A nanobody against a chitin-binding type-2 domain

The surface covered by this nanobody lies on a chitin-binding type-2 domain-containing protein and consists of short strands bordered by proline-containing loops. It mixes nonpolar side chains, including valine and methionine, with tyrosine and glutamine side chains that can form hydrogen bonds.

Target sequence: MFVLFSCSASDFVCPEEDIAETQCLGPKDCLYPNPQDCNSYIQCTVNADQVTGTPVVMPCQPNNPPLQWNDDTKECDYPENSTCPTGKESNIGS

Starting nanobody: QVQLQESGGGLVQAGGSLRLSCAASGSISDDDTVGWYRQAPGKQREFVAISHDEYSNYAGSVKGRFTISRDNAKNTVYLQMNSLEPEDTAVYYCNVYKDSRHYWGQGTQVTVSA

Backbone model:
């Protein structure tokens, strides 16, 4: 069941393979798109078990115009440079 | 490399106010992003307030009651919390985004009694 349009950050499951590989130590590790909001992204923090992670919804830094997530660069950027998902026709603004 | 230390938490009656401070070990400038997050027991850490340059934004639940500010000369970030409610009870964490890295503090407990 694909439920991204109805999921909140509390439903996101941090990929354990990424945690095992990186321990989220690098500046671009364990960062993911928020399918519900192009103006934010998800950062996973590693739990005490060092296997699982806890997702945190991170807003893009406030700006005018509002910035959007670029998953290729792992940074927020102007909307024309974002990678906000387009497969659901939301790559521009939603 | 930045180390962050929050302070100013405590027990406060509903309707009261607290001011949280976050001291940074390195310099903070206006183009660095600073923010506050909170985590209540059994819940995920959630966004509260964020500031970058002259812009700020807030979670809807705290808008109008909380104010983020900073004093770059003192390398300190603040959260003024007014009209506190029991639902504001949480550990509050400071975050600084500088040079493409997120830095987190260890948190300060805020407890709001009814």
């Amino acid at each position: 069941m694909f439920v991204l349009f109805s999921c909140s950050a509390s439903d996101f499951v941090c990929p354990e393979e990424d945690i095992a590989e990186t321990q989220c130590l690098g500046p671009k590790d364990c960062l993911y798109p928020n399918p519900q909001d192009c103006n934010s992204y998800i950062q996973c923090t590693v739990n005490a078990d060092q296997v699982t992670g806890t997702p945190v919804v991170m807003p893009c830094q406030p700006n005018n115009p509002p910035l959007q997530w670029n998953d290729d660069t792992k940074e927020c950027d102007y909307p024309e440079n974002s990678t906000c998902p387009t497969g659901k026709e939301s790559n521009i603004g939603s | 490399q930045v180390q962050l230390q929050e302070s100013g938490g405590g027990l406060v009656q509903a309707g009261g106010s607290l001011r949280l401070s976050c001291a940074a070990s390195g310099s903070i400038s206006d183009d660095d992003t600073v923010g506050w997050y909170r985590q209540a027991p059994g819940k995920q850490r959630e966004f509260v307030a964020i500031s970058h340059d002259e812009y700020s934004n807030y979670a809807g639940s705290v808008k109008g009651r909380f104010t983020i500010s900073r004093d770059n000369a003192k390398n300190t970030v603040y959260l003024q919390m007014n009209s506190l409610e029991p639902e504001d009870t949480a550990v509050y964490y400071c975050n600084v985004y500088k040079d493409s890295r997120h830095y987190w503090g260890q948190g300060t407990q805020v407890t709001v009694s009814a």

Residues are numbered sequentially along each chain, not by an antibody scheme. All structures and binding effects described here were computed, and only experiments could confirm them.

In the starting model, the binder's framework residues Y37, R45, F47 and W104 covered the target's V56, M58 and P59, while binder Q44 reached target S10 and P55. CDR2 lay along the target from P59 to N64, and CDR3 met target P27, Y41, M58 and E75. Each candidate was made from the incumbent, meaning the best design up to that point.

The first candidate, H102W, was predicted to destabilize the complex severely. In CDR3, the binder's H102 had formed a hydrogen bond with target Y41 and rested against target M58. With tryptophan there, the nanobody could not be placed reliably on the target. The larger ring may have been unable to reproduce the geometry of that hydrogen bond.

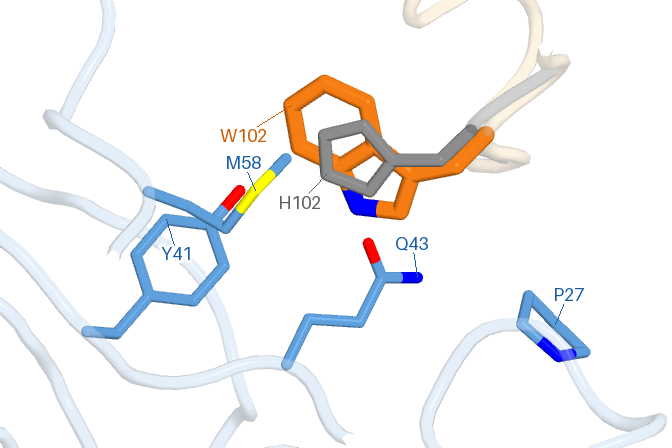
H102W is overlaid on the earlier pose, with the old side chain in gray, the new one in orange, and target P27, Y41, Q43 and M58 in blue. Dashes in these pictures mark polar contacts in a single prediction; some don't hold up in repeat predictions, and the text doesn't count them.

With H52Q+S56G in CDR2, the modelled interaction got much weaker. Binder H52 had lain against target Q61 and P62 and hydrogen bonded to the P62 backbone, whereas binder S56 only grazed that proline. No dependable binding arrangement emerged for the candidate. Losing a flat ring beside the proline or loosening the loop with glycine could each have been responsible.

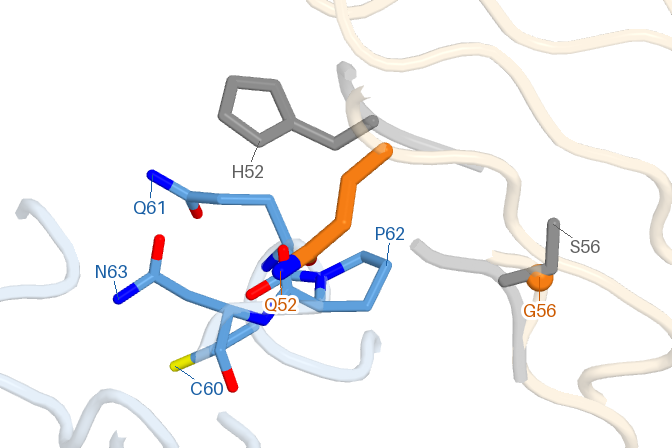
H52Q+S56G is overlaid on the earlier pose beside target C60, Q61, P62 and N63.

S56T alone left predicted binding essentially unchanged. Threonine, like serine, made only glancing contact with target P62, so its extra methyl group apparently had little to offer. Elsewhere, binder Y37 lost its contact with target V56. The starting design remained the incumbent.

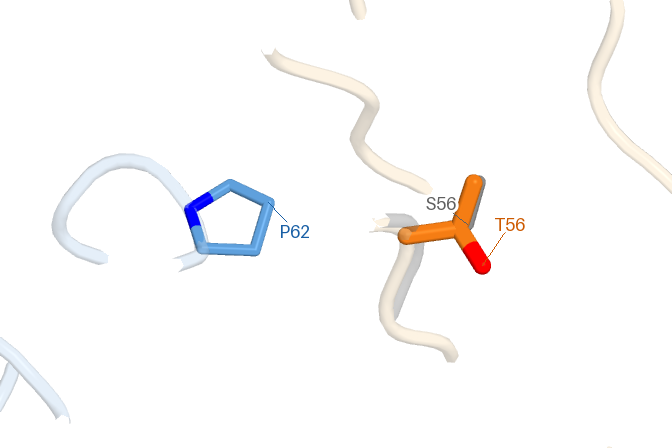
S56T is shown next to target P62.

I50L+H102T was predicted to weaken binding greatly. In CDR2, binder I50 had bridged target P59 and P62, while binder H102 had supplied the hydrogen bond to target Y41. The candidate's position on the target was too uncertain to read new contacts. Threonine was plausibly too short to stand in for histidine, although leucine's different branching might also have fitted the prolines poorly.

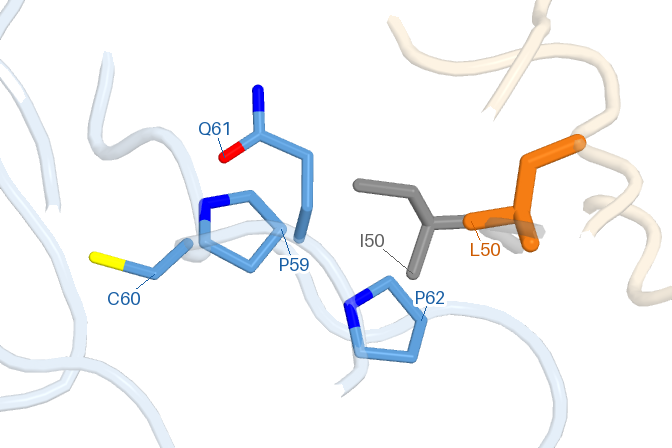
I50L is shown with target P59, C60, Q61 and P62.

For Y55F+S100G, the prediction was a large destabilization of the complex. Binder Y55 in CDR2 had covered target P62, N63 and N64, and binder S100 in CDR3 had hydrogen bonded to target E75. Both replacements removed a hydroxyl group, and glycine may also have made CDR3 more flexible. The resulting complex could not be modelled with confidence, and the two effects could not be separated.

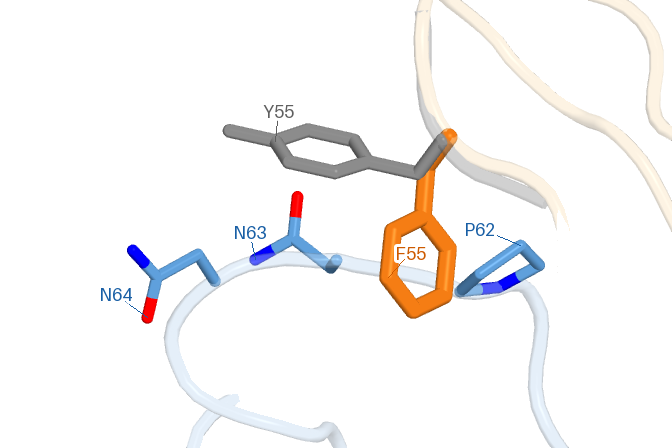
Y55F is superimposed on the earlier pose near target P62, N63 and N64.

S29D+Y55L was predicted to strengthen binding and became the incumbent. Binder position 29, in CDR1, had no persistent contact with the target as either serine or aspartate. Leucine at 55 stayed against target P62 and N63 but no longer reached N64, and binder H52 lost its packing against target P62. An aromatic ring at 55 thus seemed dispensable, but the contacts did not explain the gain, and neither replacement could be credited alone.

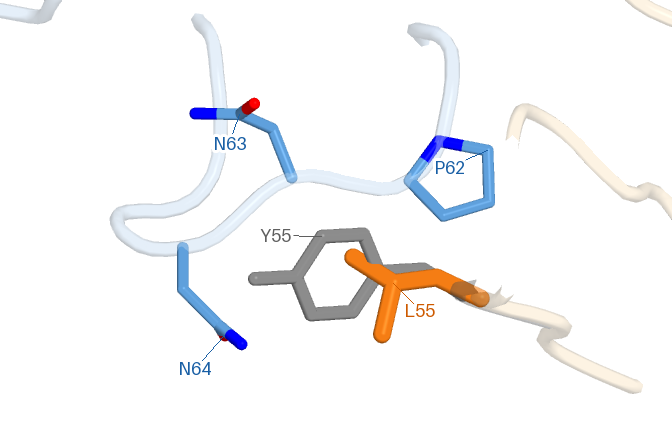
Y55L is shown beside target P62, N63 and N64.

On this new background, H102I made the modelled interaction far weaker. The binder's histidine had hydrogen bonded to target Y41 while sitting against target Q43 and M58, and isoleucine gave no trustworthy placement. Because an isoleucine side chain cannot form hydrogen bonds, the result suggested that nonpolar bulk alone did not suit this partly polar site.

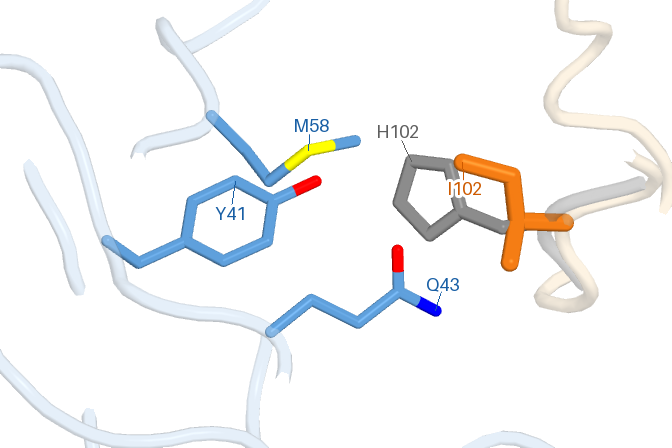
H102I is overlaid on the earlier pose among target Y41, Q43 and M58.

The CDR1 replacement T33Y was predicted to destabilize the complex sharply. The binder's small threonine had touched target Q61, and with tyrosine no clear binding mode was found. There may have been too little room for an aromatic ring beside this target loop.

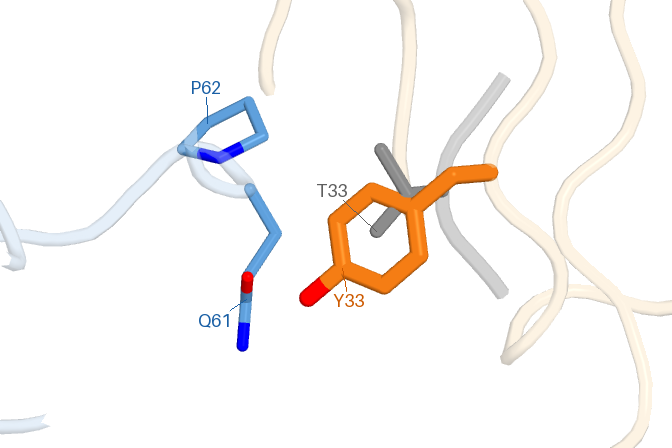
T33Y is shown with target Q61 and P62.

L55G was predicted to weaken binding by a wide margin. It removed the binder side chain that had leaned on target P62 and N63, leaving the nanobody's placement uncertain. Since both tyrosine and leucine had been accommodated, this position probably needed some bulk against the target loop, or a backbone less mobile than glycine's.

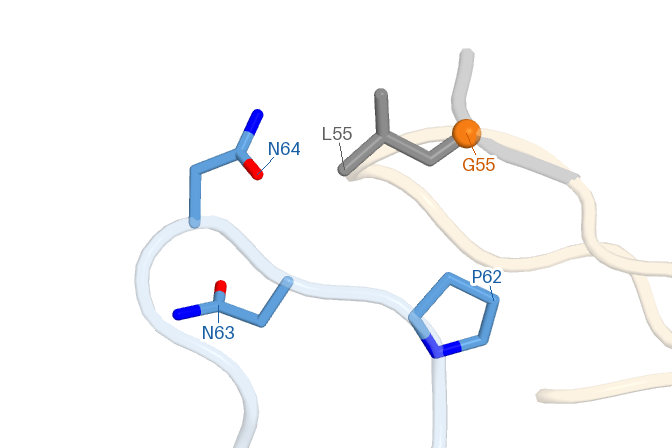
L55G is superimposed on the earlier pose beside target P62, N63 and N64.

The modelled interaction got much weaker with Y97N in CDR3. Binder Y97 had only brushed target E75, yet the asparagine candidate had no reliable fit to the target. So slight a contact did not account for the loss. One possibility was that the tyrosine helped support the shape of CDR3.

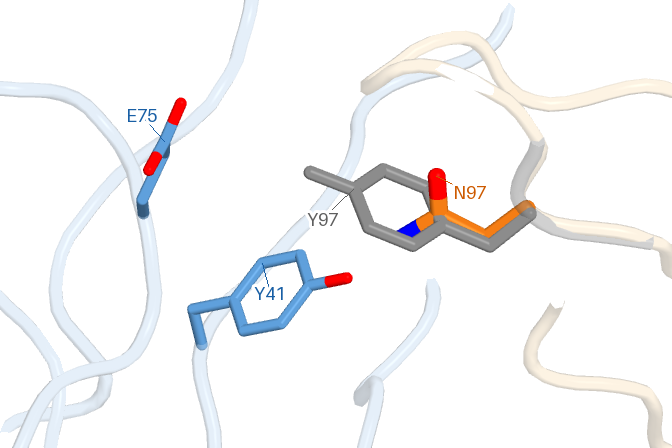
Y97N is overlaid on the earlier pose with target Y41 and E75.

T33L+S100P was predicted to destabilize the complex. Leucine at binder position 33 kept the contact with target Q61. Proline at 100 settled against target P27, where serine had only skimmed target P27 and E75 in the incumbent, and binder Q44 gained a hydrogen bond to the backbone of target A9. These contacts left the decline unexplained, though crowding by leucine or a backbone constraint from proline could have contributed.

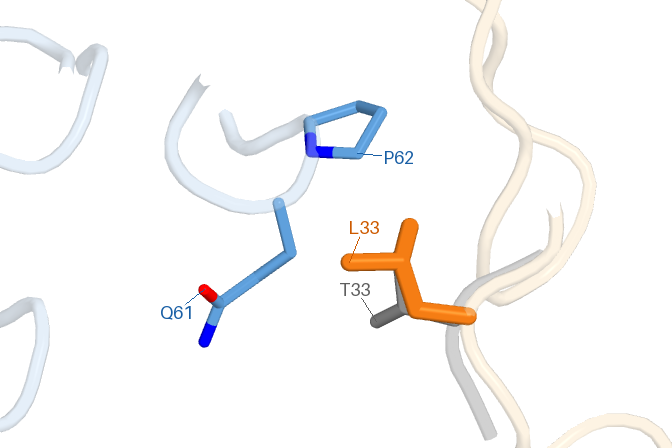
T33L is shown near target Q61 and P62.

R101M, in CDR3, was predicted to stabilize the complex and was carried forward alongside S29D+Y55L. Both arginine and methionine lay against target P27, so the contact partner did not change. A likely explanation was that a flexible, uncharged side chain suited the nonpolar proline ring better, avoiding the cost of partly shielding a charge from water.

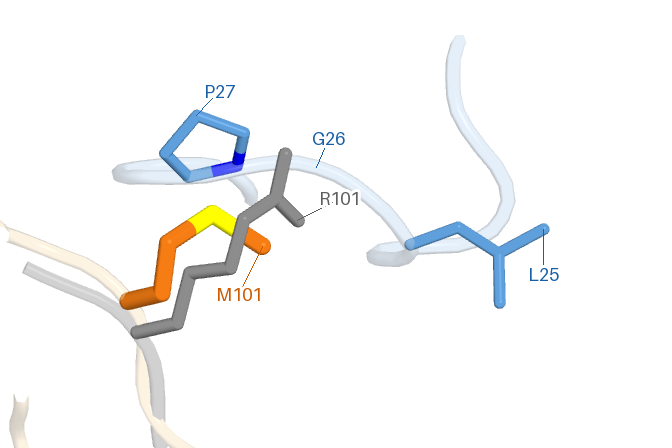
R101M is shown beside target L25, G26 and P27.

With I50T+H102Y, binding was predicted to weaken greatly. Tyrosine at binder position 102 preserved the hydrogen bond to target Y41 and nestled among target L31, Y41, Q43 and M58. Threonine at 50 kept target P62 but lost P59, and binder N57 came into contact with target P62. The smaller, more polar side chain at 50 may have covered the prolines poorly, or the tyrosine may have been a strained fit despite its broader contacts.

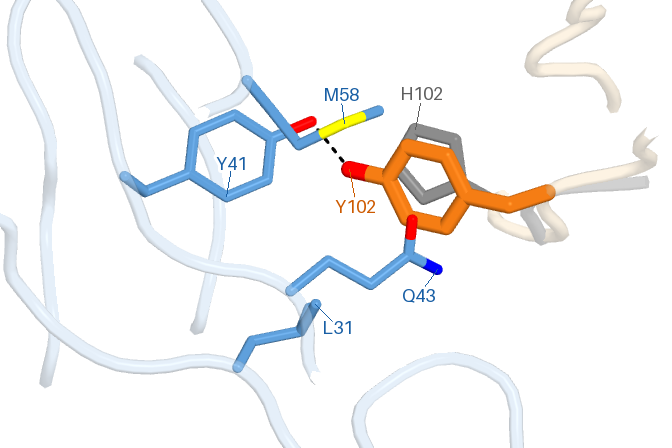
H102Y is shown among target L31, Y41, Q43 and M58.

H52F+S56T made the modelled interaction stronger, and both replacements entered the incumbent. Binder H52 had been resting on target Q61, whereas phenylalanine covered both Q61 and P62. Binder position 56 still only grazed target P62. Elsewhere, binder S100, M101 and W104 gained packing against target P27, L25 and T45, respectively, while binder T33 lost target Q61. Since S56T alone had been neutral, albeit in the starting design, the likelier source of the gain was phenylalanine, whose nonpolar face is a good partner for proline.

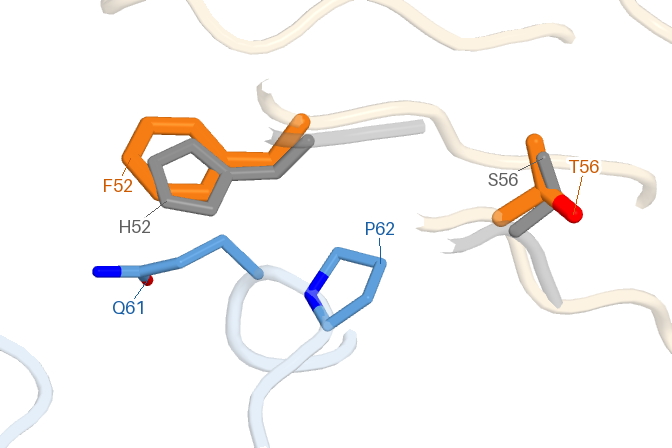
H52F+S56T is shown with target Q61 and P62.

The CDR3 pair D99N+H102E was predicted to destabilize the complex heavily. Binder D99 had made only marginal contact with target P27, while binder H102 had hydrogen bonded to target Y41 and touched target Q43 and M58. The candidate yielded no credible bound arrangement. Placing a negative charge in the histidine's site was the more obvious suspect, but D99N was not tested separately.

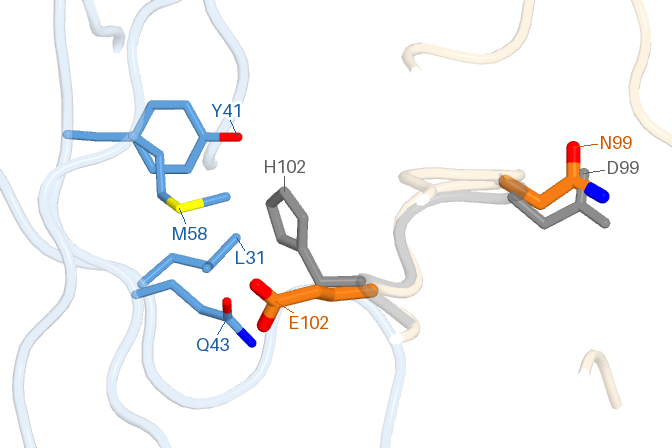
D99N+H102E is overlaid on the earlier pose with target L31, Y41, Q43 and M58.

Y97M+D99Y was predicted to weaken binding. Binder Y97 had no lasting target contact in the incumbent, and methionine only just reached target Y41 and Q61. Tyrosine at 99, like aspartate, merely brushed target P27. Binder T33 regained target Q61, but binder S100, M101 and H102 lost their packing against target P27, L25 and M58, respectively. The replacements may therefore have shifted CDR3 at the expense of their neighbours, and they were not kept.

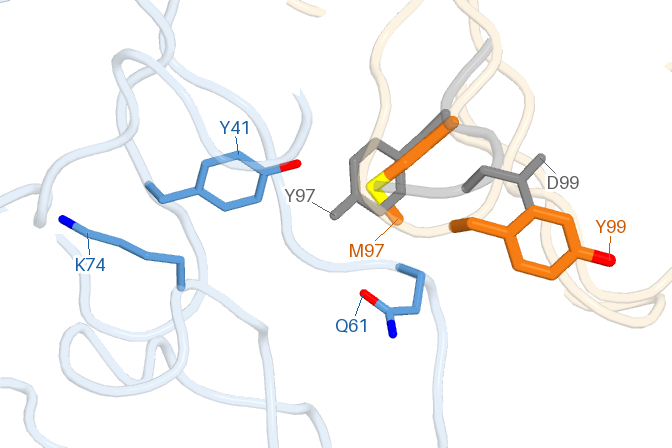
Y97M+D99Y is shown near target Y41, Q61 and K74.

The best design overall carried S29D+H52F+Y55L+S56T+R101M. Its modelled interaction was far stronger than that of the starting nanobody, and its interface was predicted with confidence.

Final nanobody: QVQLQESGGGLVQAGGSLRLSCAASGSIDDDDTVGWYRQAPGKQREFVAISFDELTNYAGSVKGRFTISRDNAKNTVYLQMNSLEPEDTAVYYCNVYKDSMHYWGQGTQVTVSA

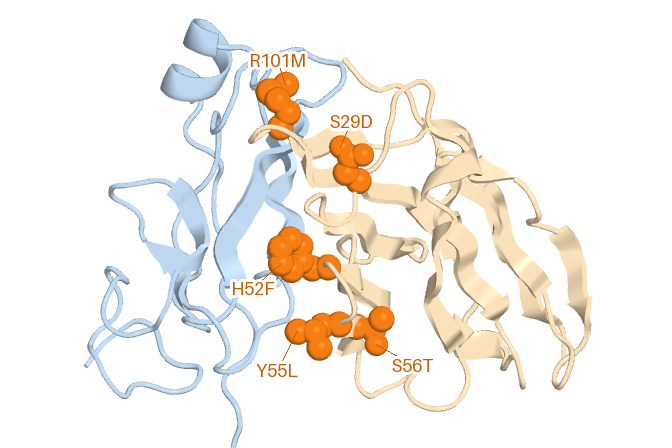
The whole final complex is shown with the target in pale blue, the binder in pale orange, and the side chains that differ from the start as orange spheres.

Taken together, the predictions favored nonpolar cover for the target's prolines and central strand, combined with well-placed hydrogen bonds. In the final model, binder Y37, R45, F47 and W104 covered the patch formed by target V56, M58 and P59, and W104 also hydrogen bonded to target Q43, although these framework positions were never varied. Next to them, the predictions favored histidine at binder position 102, hydrogen bonded to target Y41. Every candidate that replaced it, alone or in a pair, was predicted to bind far more weakly.

Along target P59 to N63, the favored binder side chains were hydrophobic: isoleucine at 50, phenylalanine at 52 and leucine at 55. At target L25 to K28, the predictions favored methionine over arginine at binder position 101, and the retained S100 formed a backbone-to-backbone hydrogen bond with target K28. They argued against a bulky ring at binder position 33, glycine at 55 and asparagine at 97, and against assuming that a residue with little target contact was free to change or that added contacts meant a more stable complex.